Interviewer: How does an antibody grip a helix where small hydrophobic side chains alternate with charged and polar ones, while also satisfying the polar loop beside it? That is the problem at this site on a UPF0033 domain-containing protein from unclassified Candidatus Omnitrophota.

The target sequence is: MTGMQDAAVMTVDVRDMTCAQALAVVARAISHRANGQRLHVLYNAQDVKRDLMVWAADRGVKMSEAGPDRLQVHR

The starting antibody Fv is: VH: QVQLVQSGAEVKKPGASVKVSCKAFGYTFTAYRMHWVRQAPGQGLEWVGWIDPSDGHTNYAQKFQGRVTMTRDTSISTAYMELSRLRSDDTAVYYCARVLLSKTDPEIWGQGTMVTVSS VL: DIQMTQSPSSVSASVGDRVTIACRASESIGILLNWYQQRPGKAPQLLIYAASILASGVPSRFSGSGSGTDFTLTINSLQPEDFATYYCQQEFGLLLTFGGGTKLEIK

Structure prediction before any mutation:
């Protein structure tokens, strides 16, 4: 199989951002991705993680832990 | 070598349609939405809409609803924008763009396609 | 639709000057605002996203600030290559809206 259309995992780095910045950057990445594009979010602050998880739940965005300091955004 | 290459300039009469193509190179075409933006001579930028190449889903600016159709052919990594019932104020350069998702996925614009609508 | 108003529509300045360009949204967009540079005959290039984050390769003399409805782009120590038209663009809603542009001209 010569499959050339595999979705790549994209990484959105929000380390050292405020909660407002991190939320805006992640929301932007989600609004511009193709459906099925997997996104990972790198964070280094627990308040940012908490705010992202709350925002995701409120918007129906599936978001879960993907390892240390890393979240994943599902379809 | 990520780039977007658009079809050549078009001259059309009022009432006709135009179909502009945008071929993607060097990245996974179906992973990113493709945006279309136009610019009339001497004027500002105007967003036309986007297409999701993975499933063909589209979203158009209100003023283009009913006149624009965006499609794609994933087998050749190409997006299309068709504008119908052309009028003189549709004269513009039409750009396709892959907007930035992250620092490692930079924003890429096509070179633009001039569409001239004149009697 | 969210309307984006830029001011001034044009500004004349000299190399080495500090220039500030304003952008106002008709309703709050948080920090979901981008700045683009467009040289004559070229496609736009992204300078700043999320109000204040520099795109890759953009010189540090460019900076952005603001939130809600009022935003600014600042160019410190203007260089000859900075003479271009600048656009703000919101992406808060499903529809992307550009400002009318600010043409930066050499004095």
């Amino acid at each position: 199989m010569t499959g050339m259309q595999d979705a790549a995992v994209m990484t959105v780095d929000v380390r050292d951002m405020t909660c407002a910045q991190a939320l805006a950057v992640v929301a932007r990445a989600i609004s511009h991705r193709a459906n099925g594009q997997r996104l990972h979010v790198l964070y280094n602050a627990q308040d940012v993680k908490r705010d992202l998880m709350v925002w995701a739940a409120d918007r129906g965005v599936k978001m879960s832990e993907a390892g240390p300091d890393r979240l994943q955004v599902h379809r | 070598q990520v780039q977007l290459v658009q079809s050549g300039a078009e001259v059309k009469k009022p009432g006709a349609s135009v179909k502009v193509s945008c071929k993607a190179f060097g990245y996974t075409f179906t992973a990113y939405r493709m945006h279309w933006v136009r610019q009339a001579p001497g004027q500002g930028l105007e967003w036309v809409g986007w297409i999701d190449p993975s499933d063909g889903h589209t979203n158009y600016a209100q003023k283009f609803q009913g006149r624009v159709t965006m499609t794609r052919d994933t087998s050749i990594s190409t997006a299309y924008m068709e504008l119908s019932r052309l009028r003189s104020d549709d004269t513009a350069v039409y750009y396709c763009a892959r907007v930035l998702l992250s620092k490692t996925d930079p924003e890429i614009w096509g070179q633009g396609t001039m569409v001239t609508v004149s009697s | 639709d969210i309307q984006m108003t830029q001011s001034p529509s044009s500004v004349s300045a000299s190399v080495g000057d500090r220039v500030t360009i304003a952008c106002r949204a008709s309703e709050s967009i948080g920090i979901l605002l981008n700045w683009y540079q467009q040289r004559p005959g070229k496609a736009p290039q992204l300078l700043i996203y999320a109000a204040s984050i520099l795109a890759s390769g953009v010189p540090s003399r460019f900076s952005g600030s603001g939130s809600g409805t009022d935003f600014t782009l600042t160019i410190n120590s203007l260089q000859p290559e900075d003479f271009a038209t600048y656009y703000c663009q919101q992406e808060f809603g499903l529809l992307l809206t550009f400002g009318g542009g600010t043409k930066l001209e050499i004095k």

Designer: All the structures and outcomes here are model predictions, and none is an experimental measurement. Numbering runs sequentially along each chain, and binder residues carry VH or VL. At the start, VL covers target Q21, A24 and V25, while VH meets target M10, the end of the helix and the loop through N35. Both chains reach target R28 and H32.

Interviewer: What happens with VH F29Y and VL N34Y together?

Designer: The variant ranks about level with the start. VH position 29 has no steady target contact with either ring. In CDR-L1, VL N34 only grazes target R28, whereas tyrosine lies against it and forms a hydrogen bond. Meanwhile, VH L101 loses its packing on target R33, so gain and loss may cancel. The start remains the incumbent, the best design so far.

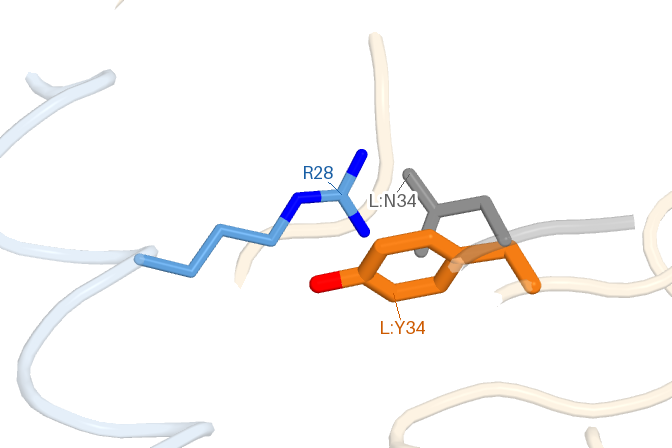
VL N34Y beside target R28, with the old side chain gray, the new one orange and target residues blue. Here and below, any dashes link polar atoms that lie close in one sampled model; the text follows the consensus of the predictions, so the two can differ.

Interviewer: What about VH A31S with VH L101I?

Designer: This pair is favored by the calculation and becomes the incumbent. In CDR-H1, serine keeps the backbone hydrogen bond to target A34 and adds packing and a hydrogen bond with target Q37, whose amide suits a small hydroxyl. In CDR-H3, isoleucine covers target M10, A29, H32 and R33, as leucine does. The new polar contact is a plausible cause, but neither substitution is tested alone.

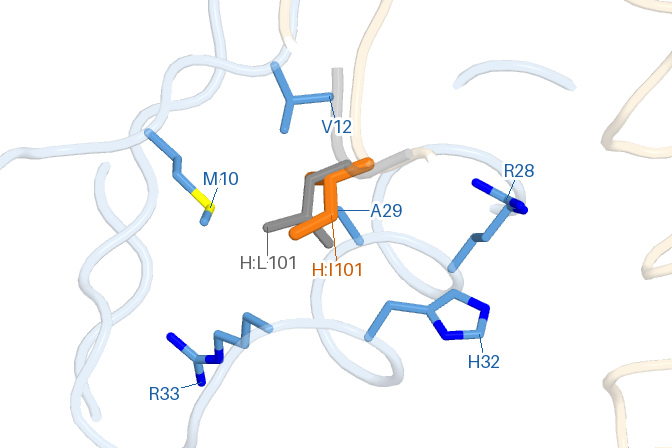
VH L101I among target M10, V12, R28, A29, H32 and R33.

Interviewer: How does VL E91W fare?

Designer: It ranks far lower and is dropped. VL E91, in CDR-L3, packs against target R28, forms a salt bridge with it and hydrogen-bonds to target H32. With tryptophan, the model cannot place the binder reliably. Losing the carboxylate probably leaves both target residues without a good partner, though the bulky ring may also matter.

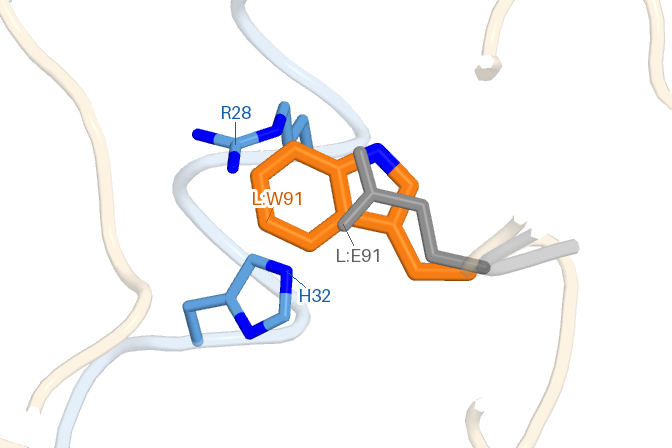
VL E91W, overlaid on the incumbent's pose, with target R28 and H32.

Interviewer: And VL N34R combined with VL L96W?

Designer: By the model, that variant is much less likely to bind, so neither is kept. In the incumbent, VL N34 brushes target R28, and VL L96 has no steady contact. The variant has no trustworthy pose to inspect. An arginine next to target R28 could repel it, and tryptophan could crowd CDR-L3, but the effects cannot be separated.

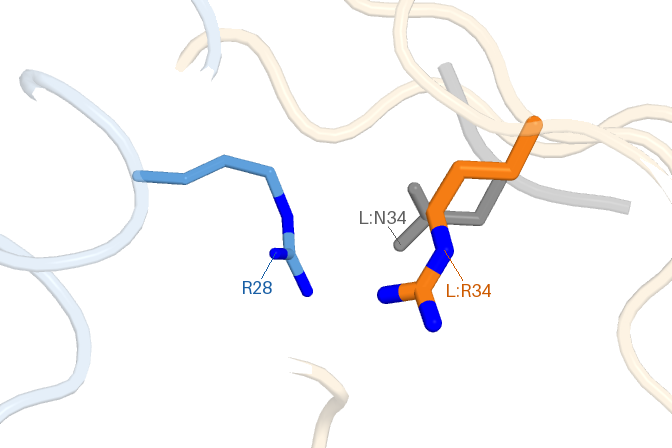
VL N34R beside target R28.

Interviewer: What comes of VL L32V with VL L96N?

Designer: The ranking hardly moves, and the incumbent stays. The shorter valine gives up leucine's packing on target A24, while VL position 96 still makes no steady contact. VH R33 also loses a hydrogen bond to target N35, and VL E91 its packing on target R28. The contacts do not explain why these losses cost so little.

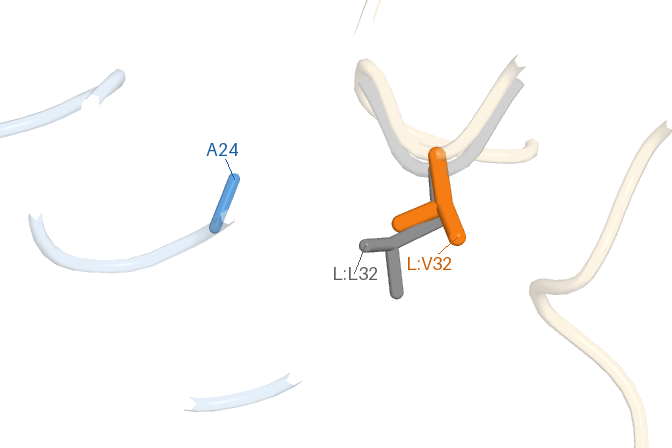
VL L32V beside target A24.

Interviewer: In CDR-H2, what does VH D55I do?

Designer: The calculation has no real preference, so aspartate stays. Its hydrogen bond to target N35 gives way to isoleucine packing on the same residue, and VH R33 and VH D52 each lose a hydrogen bond to that asparagine. Packing may compensate, or these bonds may be worth little in competition with water.

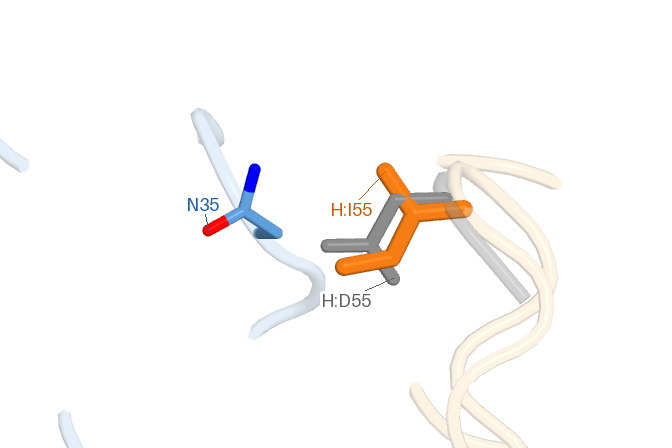
VH D55I beside target N35.

Interviewer: Suppose CDR-H3 takes VH V99E and VH L100R.

Designer: The pair is strongly disfavored by the calculation and is set aside. VH V99 rests against target H32, and the backbone of VH L100 hydrogen-bonds to target R28. No dependable complex emerges for the variant. Burying glutamate at a nonpolar contact could be costly, as could bringing arginine near target R28, and either might account for the fall.

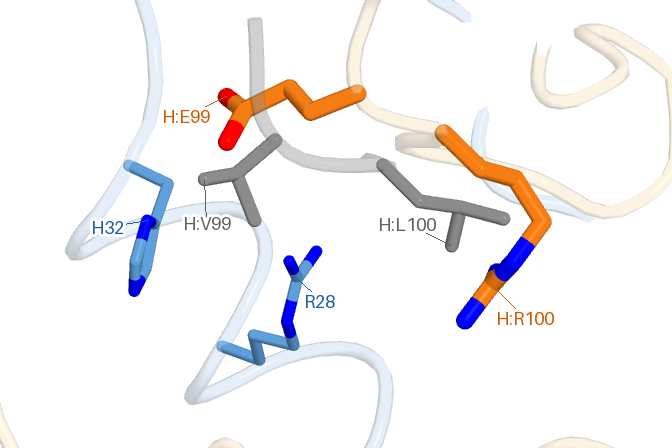
VH V99E and VH L100R with target R28 and H32.

Interviewer: Where does VH E107D with VL I53W land?

Designer: It ranks far below the incumbent, which stands. VH E107 makes only glancing contact with target R28, while VL I53, in CDR-L2, packs against target M17. The variant's placement is too uncertain to give new contacts. Tryptophan may be too large there, or the shorter acid may unsettle CDR-H3.

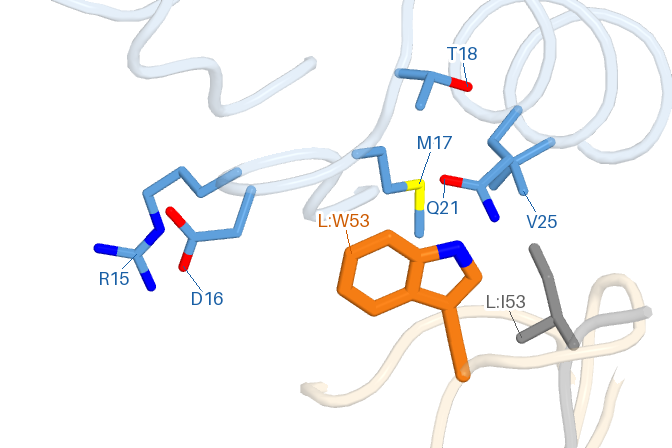
VL I53W with target R15, D16, M17, T18, Q21 and V25.

Interviewer: What about VH I101V?

Designer: It is about as likely to bind, by the model, and isoleucine is retained. Valine, one carbon smaller, keeps target A29 and H32 but no longer reaches target M10 and R33. Elsewhere, VH R33 gains packing on target S31. This suggests that covering the helix is the main job of VH position 101.

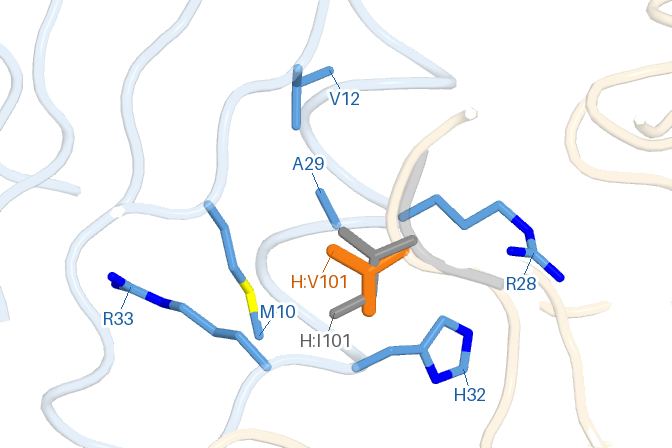
VH I101V among target M10, V12, R28, A29, H32 and R33.

Interviewer: How does VL I31P compare?

Designer: It ranks about the same and is not carried forward. Isoleucine in CDR-L1 touches target Q21 and A24, whereas proline holds only the alanine. VL I53 picks up packing on target Q21, which may make up the difference.

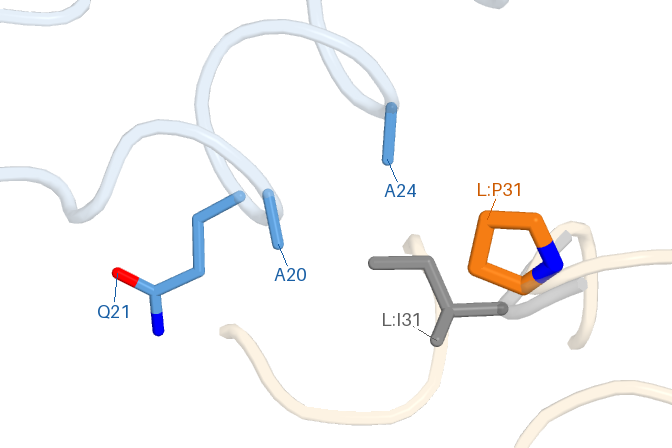
VL I31P facing target A20, Q21 and A24.

Interviewer: And VH L100I?

Designer: The calculation neither favors nor disfavors it, so leucine remains. Both residues hydrogen-bond to target R28 through the backbone, which is probably why altered side-chain branching matters little.

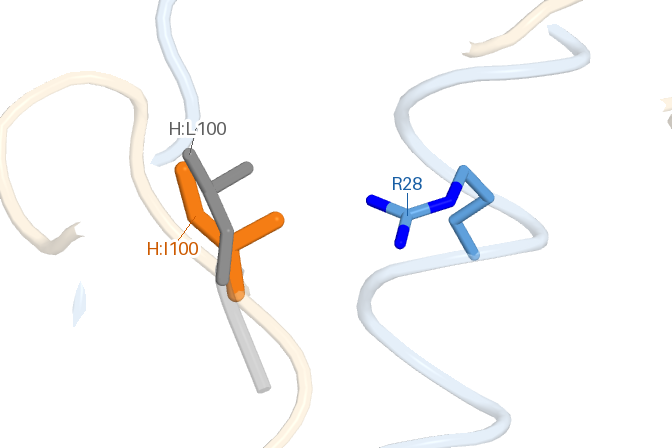
VH L100I beside target R28.

Interviewer: What is the effect of VL L32K?

Designer: The model makes it far less likely to bind, and it is discarded. Leucine sits on target A24, but with lysine no binding arrangement is convincing. The valine variant loses that packing without falling, so the likelier trouble is a positive charge facing a methyl group, with target R28 nearby.

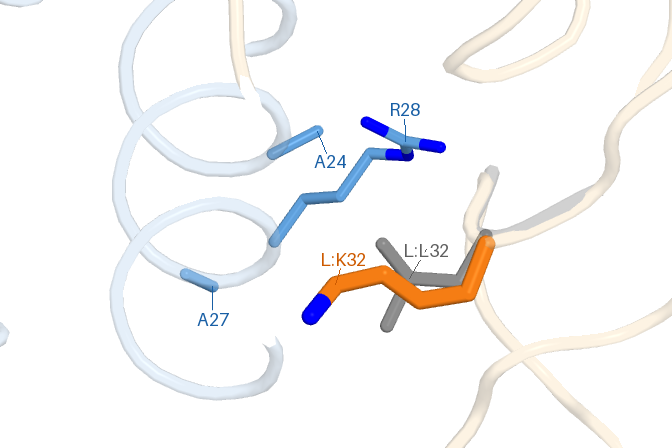
VL L32K, overlaid on the incumbent's pose, with target A24, A27 and R28.

Interviewer: What happens with VL I31L?

Designer: It ranks far higher and becomes the incumbent. Leucine keeps isoleucine's contacts with target Q21 and A24 and adds target A20. Its branch lies one carbon farther from the backbone, which may spread its methyl groups over both alanines, a helical turn apart. Neither isoleucine nor proline packs on target A20, consistent with that reading.

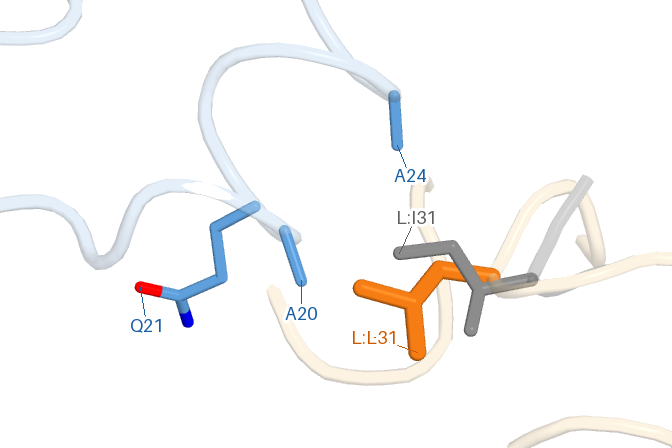
VL I31L facing target A20, Q21 and A24.

Interviewer: How about VH S31R together with VL L31V?

Designer: The calculation heavily disfavors them, and the incumbent holds. Arginine keeps the backbone bond to target A34 and lies against target A8, M10 and Q37, but loses serine's hydrogen bond to that glutamine. Valine leaves target Q21 and only skims target A20 and A24. Shorter reach on the helix and the lost polar bond could each contribute.

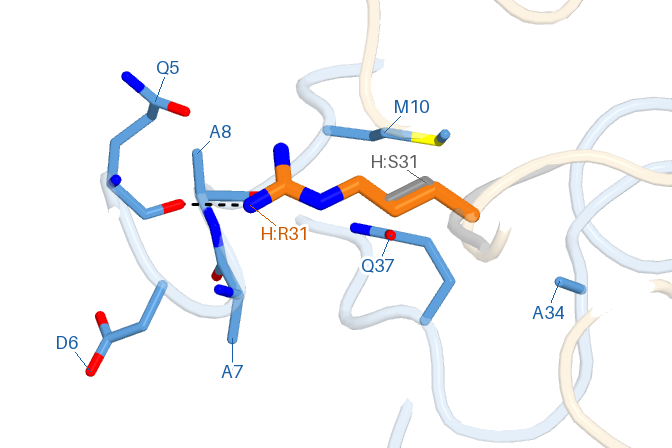
VH S31R with target residues including A8, M10, A34 and Q37.

Interviewer: What does VH V99P do?

Designer: This variant is more likely to bind, by the model, and takes over as incumbent. Proline packs against target H32 as valine does, and VH S31 regains packing on target Q37. Proline's ring may hold CDR-H3 in a suitable shape, though the contacts alone explain little.

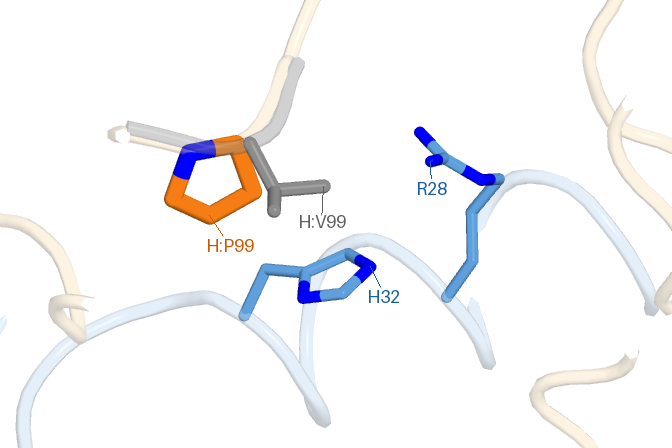
VH V99P with target R28 and H32.

Interviewer: Which design is best overall?

Designer: The one carrying VH A31S, VH V99P, VH L101I and VL I31L. It ranks far higher than the start, and its interface is predicted with confidence.

Its sequence is: VH: QVQLVQSGAEVKKPGASVKVSCKAFGYTFTSYRMHWVRQAPGQGLEWVGWIDPSDGHTNYAQKFQGRVTMTRDTSISTAYMELSRLRSDDTAVYYCARPLISKTDPEIWGQGTMVTVSS VL: DIQMTQSPSSVSASVGDRVTIACRASESIGLLLNWYQQRPGKAPQLLIYAASILASGVPSRFSGSGSGTDFTLTINSLQPEDFATYYCQQEFGLLLTFGGGTKLEIK

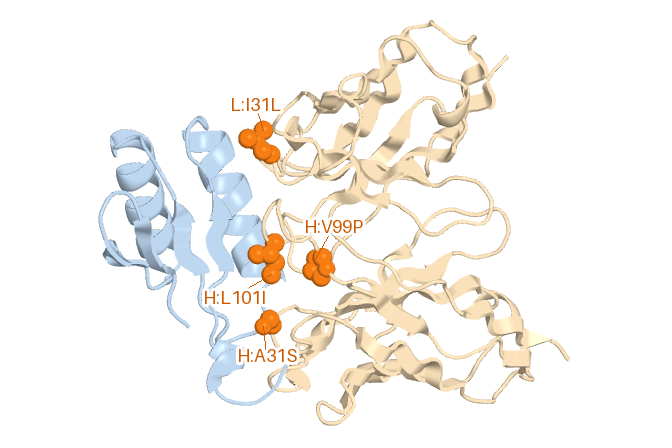
The whole final complex, with the target pale blue, the binder pale orange and side chains that differ from the start as orange spheres.

Interviewer: So what does this target want from a binder?

Designer: The predictions favor an acidic anchor amid compact nonpolar packing. VL E91 supplies the anchor at target R28 and H32. Leucine at VL 31 spans target A20, Q21 and A24, proline at VH 99 meets target H32, and isoleucine or valine at VH 101 covers target A29 and H32. Toward the loop, the favored design is polar: VH S31 bonds to target A34 and Q37, VH R33 holds the target backbone, and CDR-H2 engages target N35, with some latitude at VH 55.

The predictions argue most directly against tryptophan at VL 91 and lysine at VL 32. More tentatively, because the evidence comes from pairs, they discourage arginine near target R28 or at VH 31, glutamate at VH 99, valine at VL 31 and tryptophan at VL 53 or VL 96.